# A minibinder for the strand edge of a response regulator

A tryptophan in a loop is the only aromatic residue at this binding site, which also takes in an exposed β-strand and the helices on either side. The target is a response regulator transcription factor from a Deltaproteobacteria bacterium, and the binder is a 77-residue minibinder.

Target sequence: MSERDPPSGAERLGVVIVEEHPARRLGRAAALSARWRVLALESADTLSRVQRAERPALVLLSVDPAHPGAATRAAQRAKTELSPPRVGLLCHGRVDDPAALVLGCGADGWLGGEVNEATLNAWVAQVMRGERPITQDPAPRRGLLGRLWGR

Starting binder sequence: MNPYKKVEANIEVEKDGRKIIIKAGYYKGSKDPYWHFVYKRTIIEQKITEDPNSPEGIKELENIASILLDAFAKLEQ

All structures and effects on binding here are a model's predictions, not measurements.

In the starting design, the binder's fourth strand pairs with the target's strand, joining the backbones of binder I43 and E45 to those of target V38 and A40. The binder's helix lies against target L26 and A30. Every substitution is in the binder, and each mutant is compared with the parent sequence, the best design up to that point.

## The helix and the outer rim

What happens when K6→S, K28→I and A71→V are combined?

Prediction: Computed binding goes down. In the parent sequence, helix residue A71 rests on target L26, while K6 in the first strand and K28 in a loop have no steady partner. The mutant cannot be placed reliably on the target, and no single substitution can be blamed.

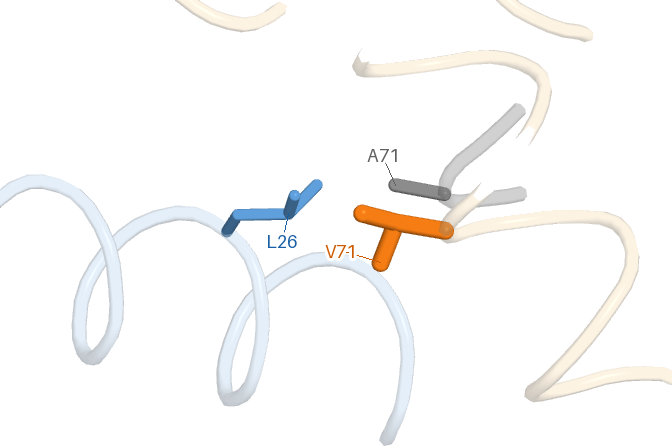
A71→V beside target L26, with the old side chain in gray, the new one in orange and the target in blue. The close-ups each come from a single predicted structure, whose polar contacts are dashed; a bond that most other predictions lack is treated as absent in the text.

What does A71→I do by itself?

Prediction: It is expected to hurt. Alanine's contact with target L26 gives way to an uncertain binding arrangement. Isoleucine, like valine, branches close to the backbone, which may make it awkward at this point on the helix.

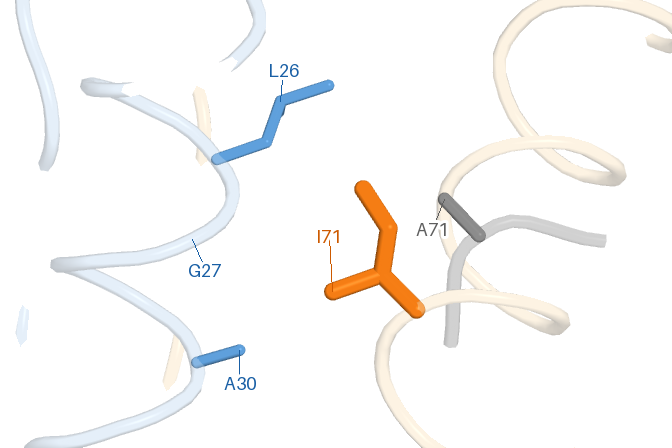
A71→I with target L26, G27 and A30.

How does the loop substitution G29→A fare?

Prediction: The mutant is less likely to bind, by the model. Binder G29 has no steady target contact to lose, yet the mutant's placement becomes unreliable. Glycine allows backbone angles that alanine disfavors, so the loop's shape may be at stake.

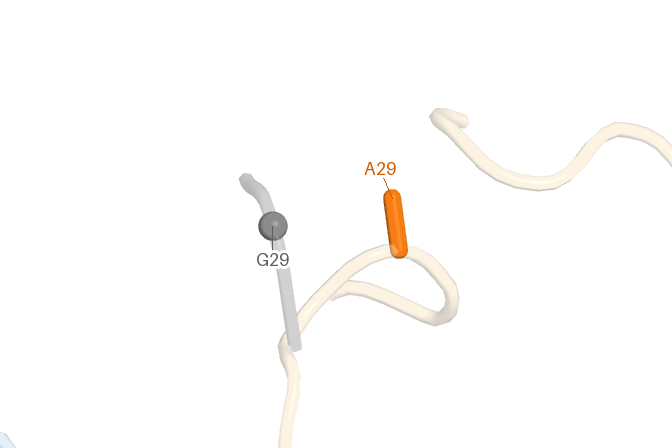
G29→A overlaid on the parent's pose, with no target residue near enough to draw.

## The binder's sheet

What follows from I44→V in the fourth strand?

Prediction: Computed binding falls. Binder I44 lies against target L26, and with valine the model finds no convincing complex. Valine is only one carbon smaller, which suggests that isoleucine's reach matters here.

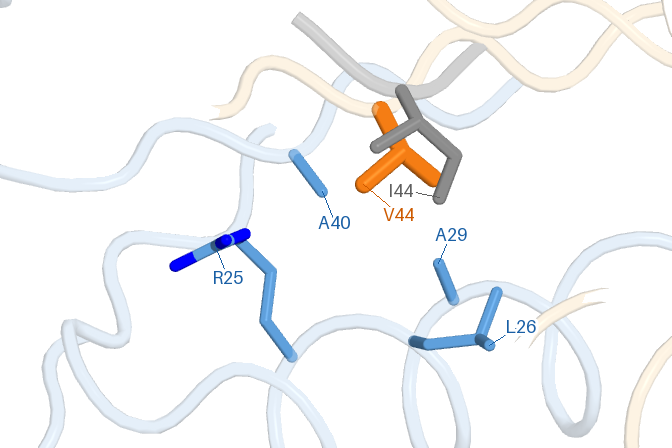
I44→V among target R25, L26, A29 and A40.

And K6→Y in the first strand?

Prediction: This is expected to hurt binding. Binder K6 has no regular partner on the target, and the tyrosine mutant has no dependable position, so the contacts leave the result unexplained.

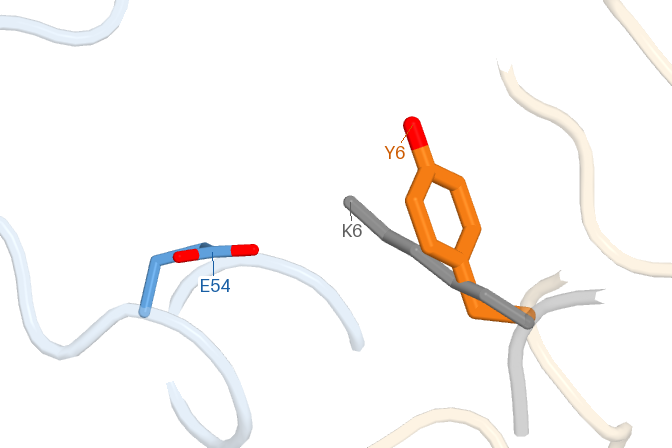
K6→Y laid onto the parent's pose, near target E54.

What is the effect of K6→M, I44→G and L68→G together?

Prediction: Computed binding drops. Binder I44 sits against target L26, helix residue L68 grazes it, and K6 makes no steady contact. The mutant's docking is uncertain. The glycines remove nonpolar surface and may loosen both strand and helix, though the three effects cannot be separated.

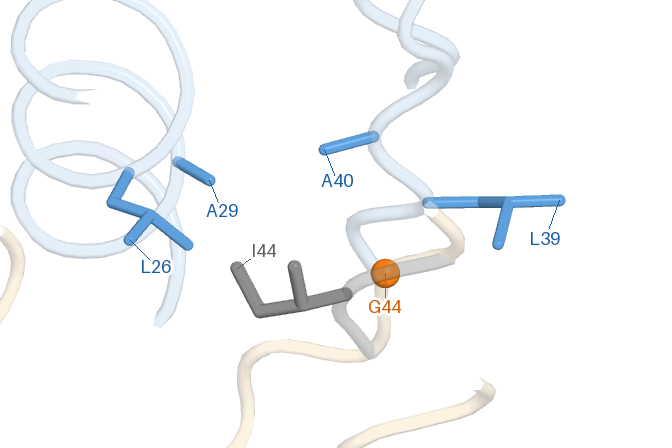
I44→G with target L26, A29, L39 and A40.

## The loop facing the tryptophan

How does the binder respond to Y4→R, Y27→P and R41→I?

Prediction: It is less likely to bind, by the model. Binder Y27 lies against target R49 and V50, binder R41 against target R35 and W36, and Y4 has no steady contact. No reliable complex emerges for the mutant. Proline could disrupt the second strand, but either loop substitution could also contribute.

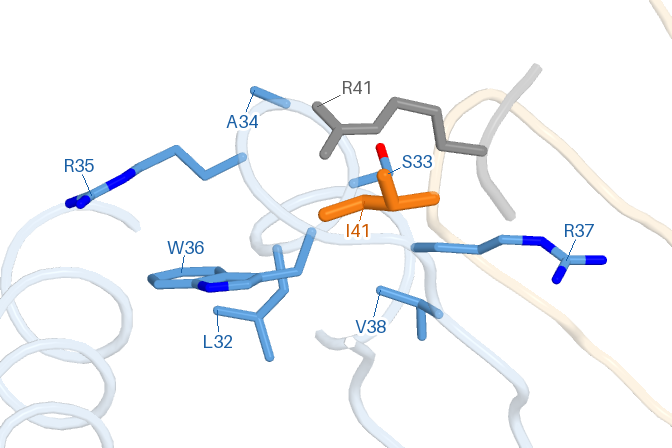
R41→I overlaid on the parent's pose, beside target residues L32 through V38.

What about R41→M alone?

Prediction: Computed binding goes down. Besides resting on target R35 and W36, binder R41 donates hydrogen bonds to the backbone of target A34 and R35. Methionine is long and flexible but cannot donate them, which may be why the model no longer settles on a complex.

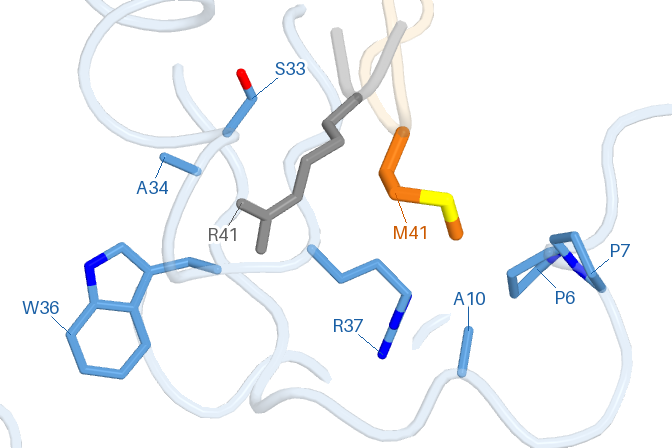
R41→M with nearby target residues, including S33, A34, W36 and R37.

What does R41→P do in the same place?

Prediction: It is expected to weaken binding. The backbone of binder R41 also hydrogen-bonds to that of target V38, and the mutant's contacts cannot be read with confidence. Proline lacks arginine's polar tip and restricts the backbone, so both kinds of bonding may suffer.

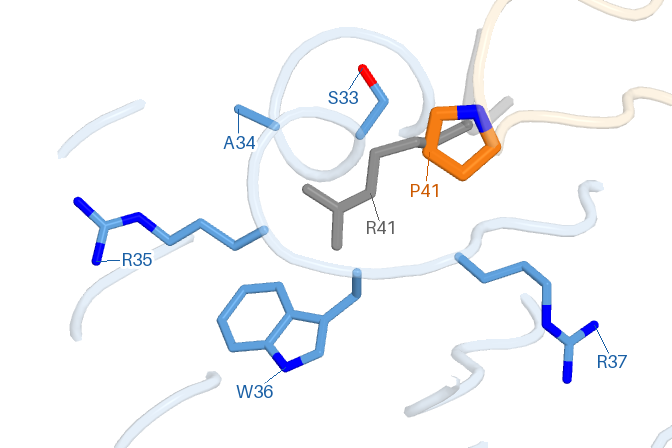
R41→P beside target S33, A34, R35, W36 and R37.

Where does R41→L leave the design?

Prediction: The mutant is less likely to bind, by the model. Leucine could in principle cover target W36 as arginine does, but no trustworthy arrangement appears. Taken together, the replacements suggest that nonpolar bulk cannot stand in for arginine's charge and hydrogen bonds at the end of the target helix.

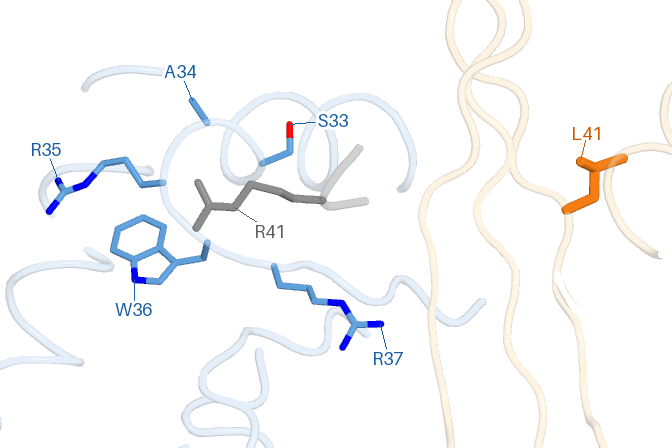
R41→L laid onto the parent's pose, with target residues S33 through R37.

## The paired strand and its flanks

What comes of Y4→T, I43→Y and I44→M?

Prediction: Computed binding declines. Binder I43 pairs with the target strand and leans on target L39, I44 meets target L26, and Y4 has no steady partner. The mutant's placement is doubtful. The new strand side chains may fit less neatly than isoleucine, though neither is tested alone.

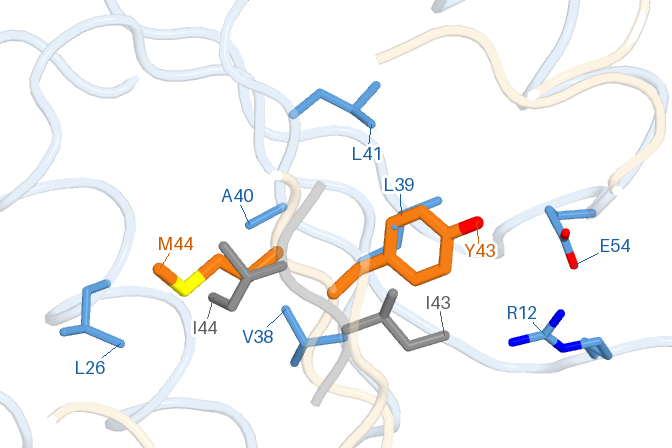
I43→Y and I44→M overlaid on the parent's pose, with target residues including L26, V38, L39 and A40.

Does Y4→M, near the binder's N-terminus, make a difference?

Prediction: It is expected to hurt. Binder Y4 makes no consistent target contact in the parent sequence, yet methionine leaves the complex poorly defined. The contacts offer no clear reason.

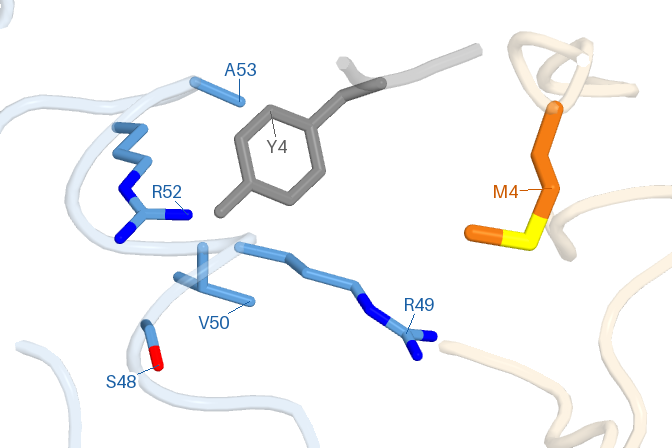
Y4→M laid onto the parent's pose, near target S48, R49, V50, R52 and A53.

How do Y34→H, A71→Q and F72→L fare as a set?

Prediction: Computed binding goes down. Binder Y34, in the third strand, touches target T46, while A71 and F72 meet target L26 and A30 respectively. The model cannot place the mutant securely. Polar glutamine may suit the nonpolar patch poorly, but the other two substitutions also shrink contacting side chains.

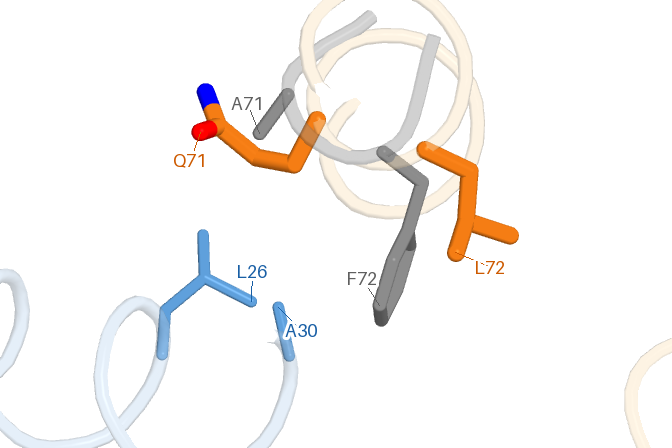
A71→Q and F72→L overlaid on the parent's pose, with target L26 and A30.

What happens with Y27→F, I44→A and E45→D?

Prediction: The mutant is less likely to bind, by the model. Binder E45 lies against target L41 and hydrogen-bonds to target T46, which the shorter aspartate may not reach. Alanine may likewise fall short of target L26, and position 27 loses its hydroxyl near target R49 and V50. Without a dependable mutant complex, these remain possibilities.

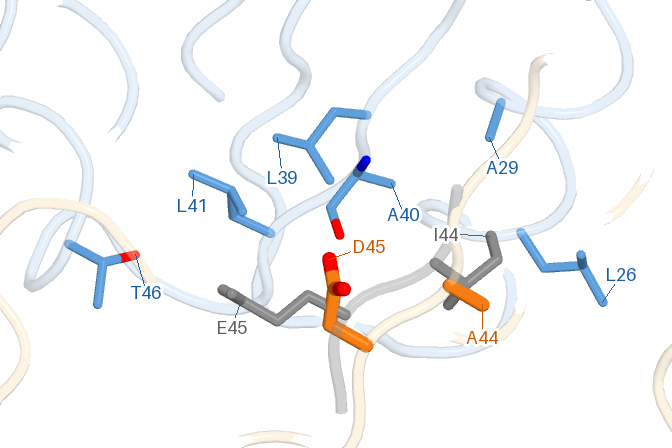
E45→D and I44→A laid onto the parent's pose, with target residues including L26, L41 and T46.

What do Y4→E, S30→P and I44→K do together?

Prediction: They are expected to hurt binding. In the binder's loops, Y4 has no steady contact and S30 only brushes target R49. Lysine puts a charge where I44 meets target L26, a plausible but unisolated cause of the mutant's uncertain docking.

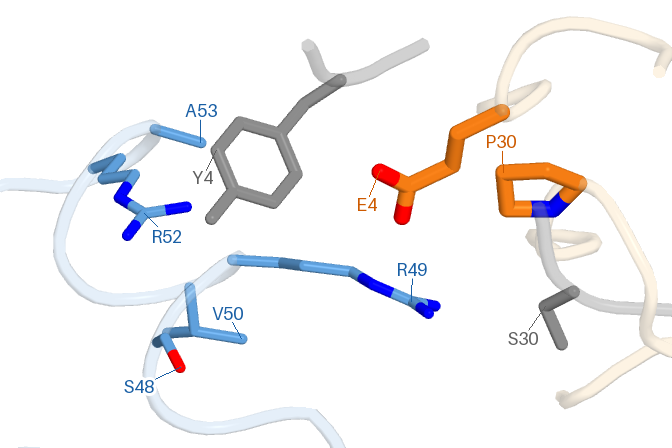
Y4→E and S30→P overlaid on the parent's pose, near target S48, R49, V50, R52 and A53.

## The helix face

What is the result of Y34→W, F72→Y and L75→K?

Prediction: Computed binding falls, so the starting design remains the parent sequence. Binder F72 and L75 both rest on target A30, and Y34 on target T46, whereas the mutant has no reliable placement. Added polarity beside the alanine may be unfavorable, as may the larger ring at position 34.

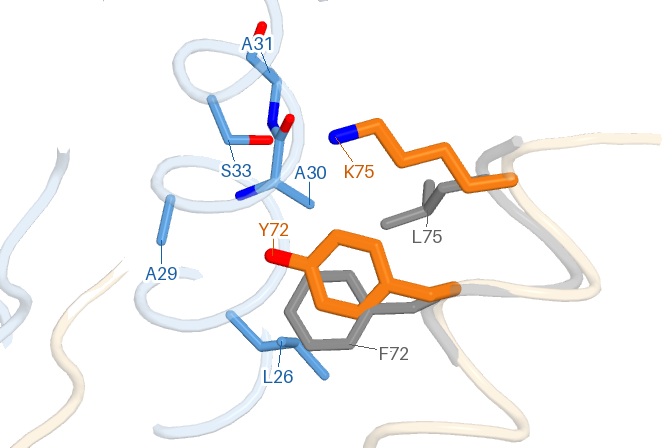
L75→K and F72→Y laid onto the parent's pose, with target L26, A29, A30, A31 and S33.

What does A71→F do by itself?

Prediction: Computed binding goes up by a large margin, and this mutant becomes the parent sequence. Where alanine touches only target L26, phenylalanine spans L26 and A30. Elsewhere, binder Y27 gains contact with target A53 and binder S30 settles against target R49. Binder Y34 lets go of target T46, and F72 and L75 leave target A30.

Isoleucine at position 71 is predicted to hurt, as are the combinations containing valine or glutamine, so added size alone seems insufficient. A flat ring on an unbranched stem probably reaches across this nonpolar patch without crowding the binder's helix.

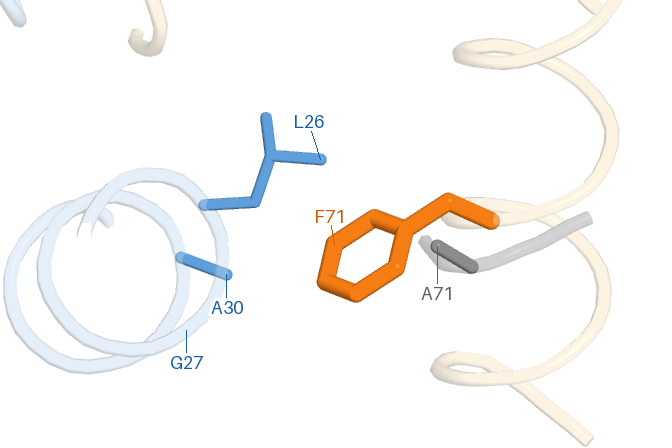
A71→F with target L26, G27 and A30.

## The strands away from the contact surface

How do N10→I, I21→T and K23→Y affect the design?

Prediction: The mutant is more likely to bind, by the model, and all three substitutions are kept. Position 10 in the first strand and positions 21 and 23 in the second have no steady target contact before or after. Binder T42 does gain a contact with target A29. The effect may be indirect, perhaps through the sheet, since isoleucine, threonine and tyrosine all suit β-strands. No one substitution can take the credit.

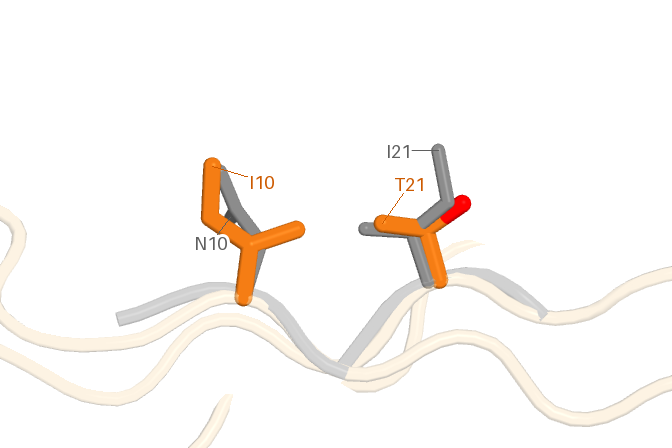
N10→I and I21→T, with no target residue near enough to draw.

## The whole interface

The best design carries A71→F, N10→I, I21→T and K23→Y. Its computed binding is far better than that of the starting design, and its interface is predicted with confidence.

Final binder sequence: MNPYKKVEAIIEVEKDGRKITIYAGYYKGSKDPYWHFVYKRTIIEQKITEDPNSPEGIKELENIASILLDFFAKLEQ

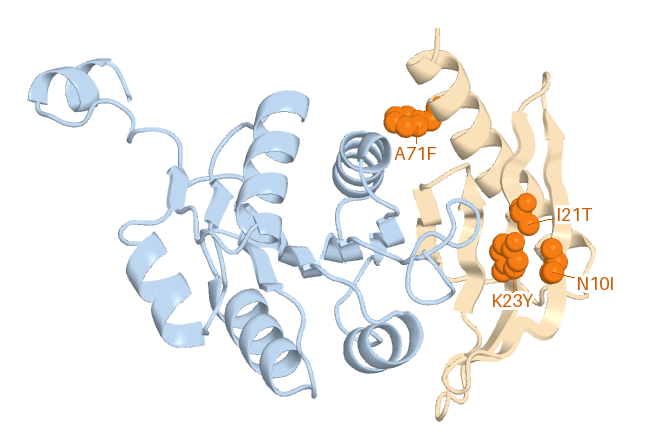
The final complex, with the target in pale blue, the binder in pale orange and the side chains that differ from the start as orange spheres.

What does this target want from a binder?

The predictions favor a strand that pairs with the backbone of target V38 and A40. Along it, binder T42 hydrogen-bonds to target S33, I43 lies against target R37 and L39, I44 reaches target L26, and E45 hydrogen-bonds to target T46. Just before the strand, they favor arginine at position 41, which in the final complex rests on target W36, bonds to the backbone of target S33 through R35 and forms a salt bridge with target E11.

On one flank, they favor nonpolar cover for target L26 from binder L68, F71 and F72, with the ring at position 71 extending to target A30. On the other, binder Y4 and Y27 lie along the target helix bearing R49 and A53, while binder K5 pairs with target E54.

The predictions argue against nonpolar replacements for binder R41, a shorter side chain at position 44 and isoleucine at position 71. More polar residues facing target L26 and A30 also look unfavorable, though that evidence comes only from combined substitutions. Positions without steady contacts deserve care as well, since Y4→M, K6→Y and G29→A each lower the starting design's computed binding.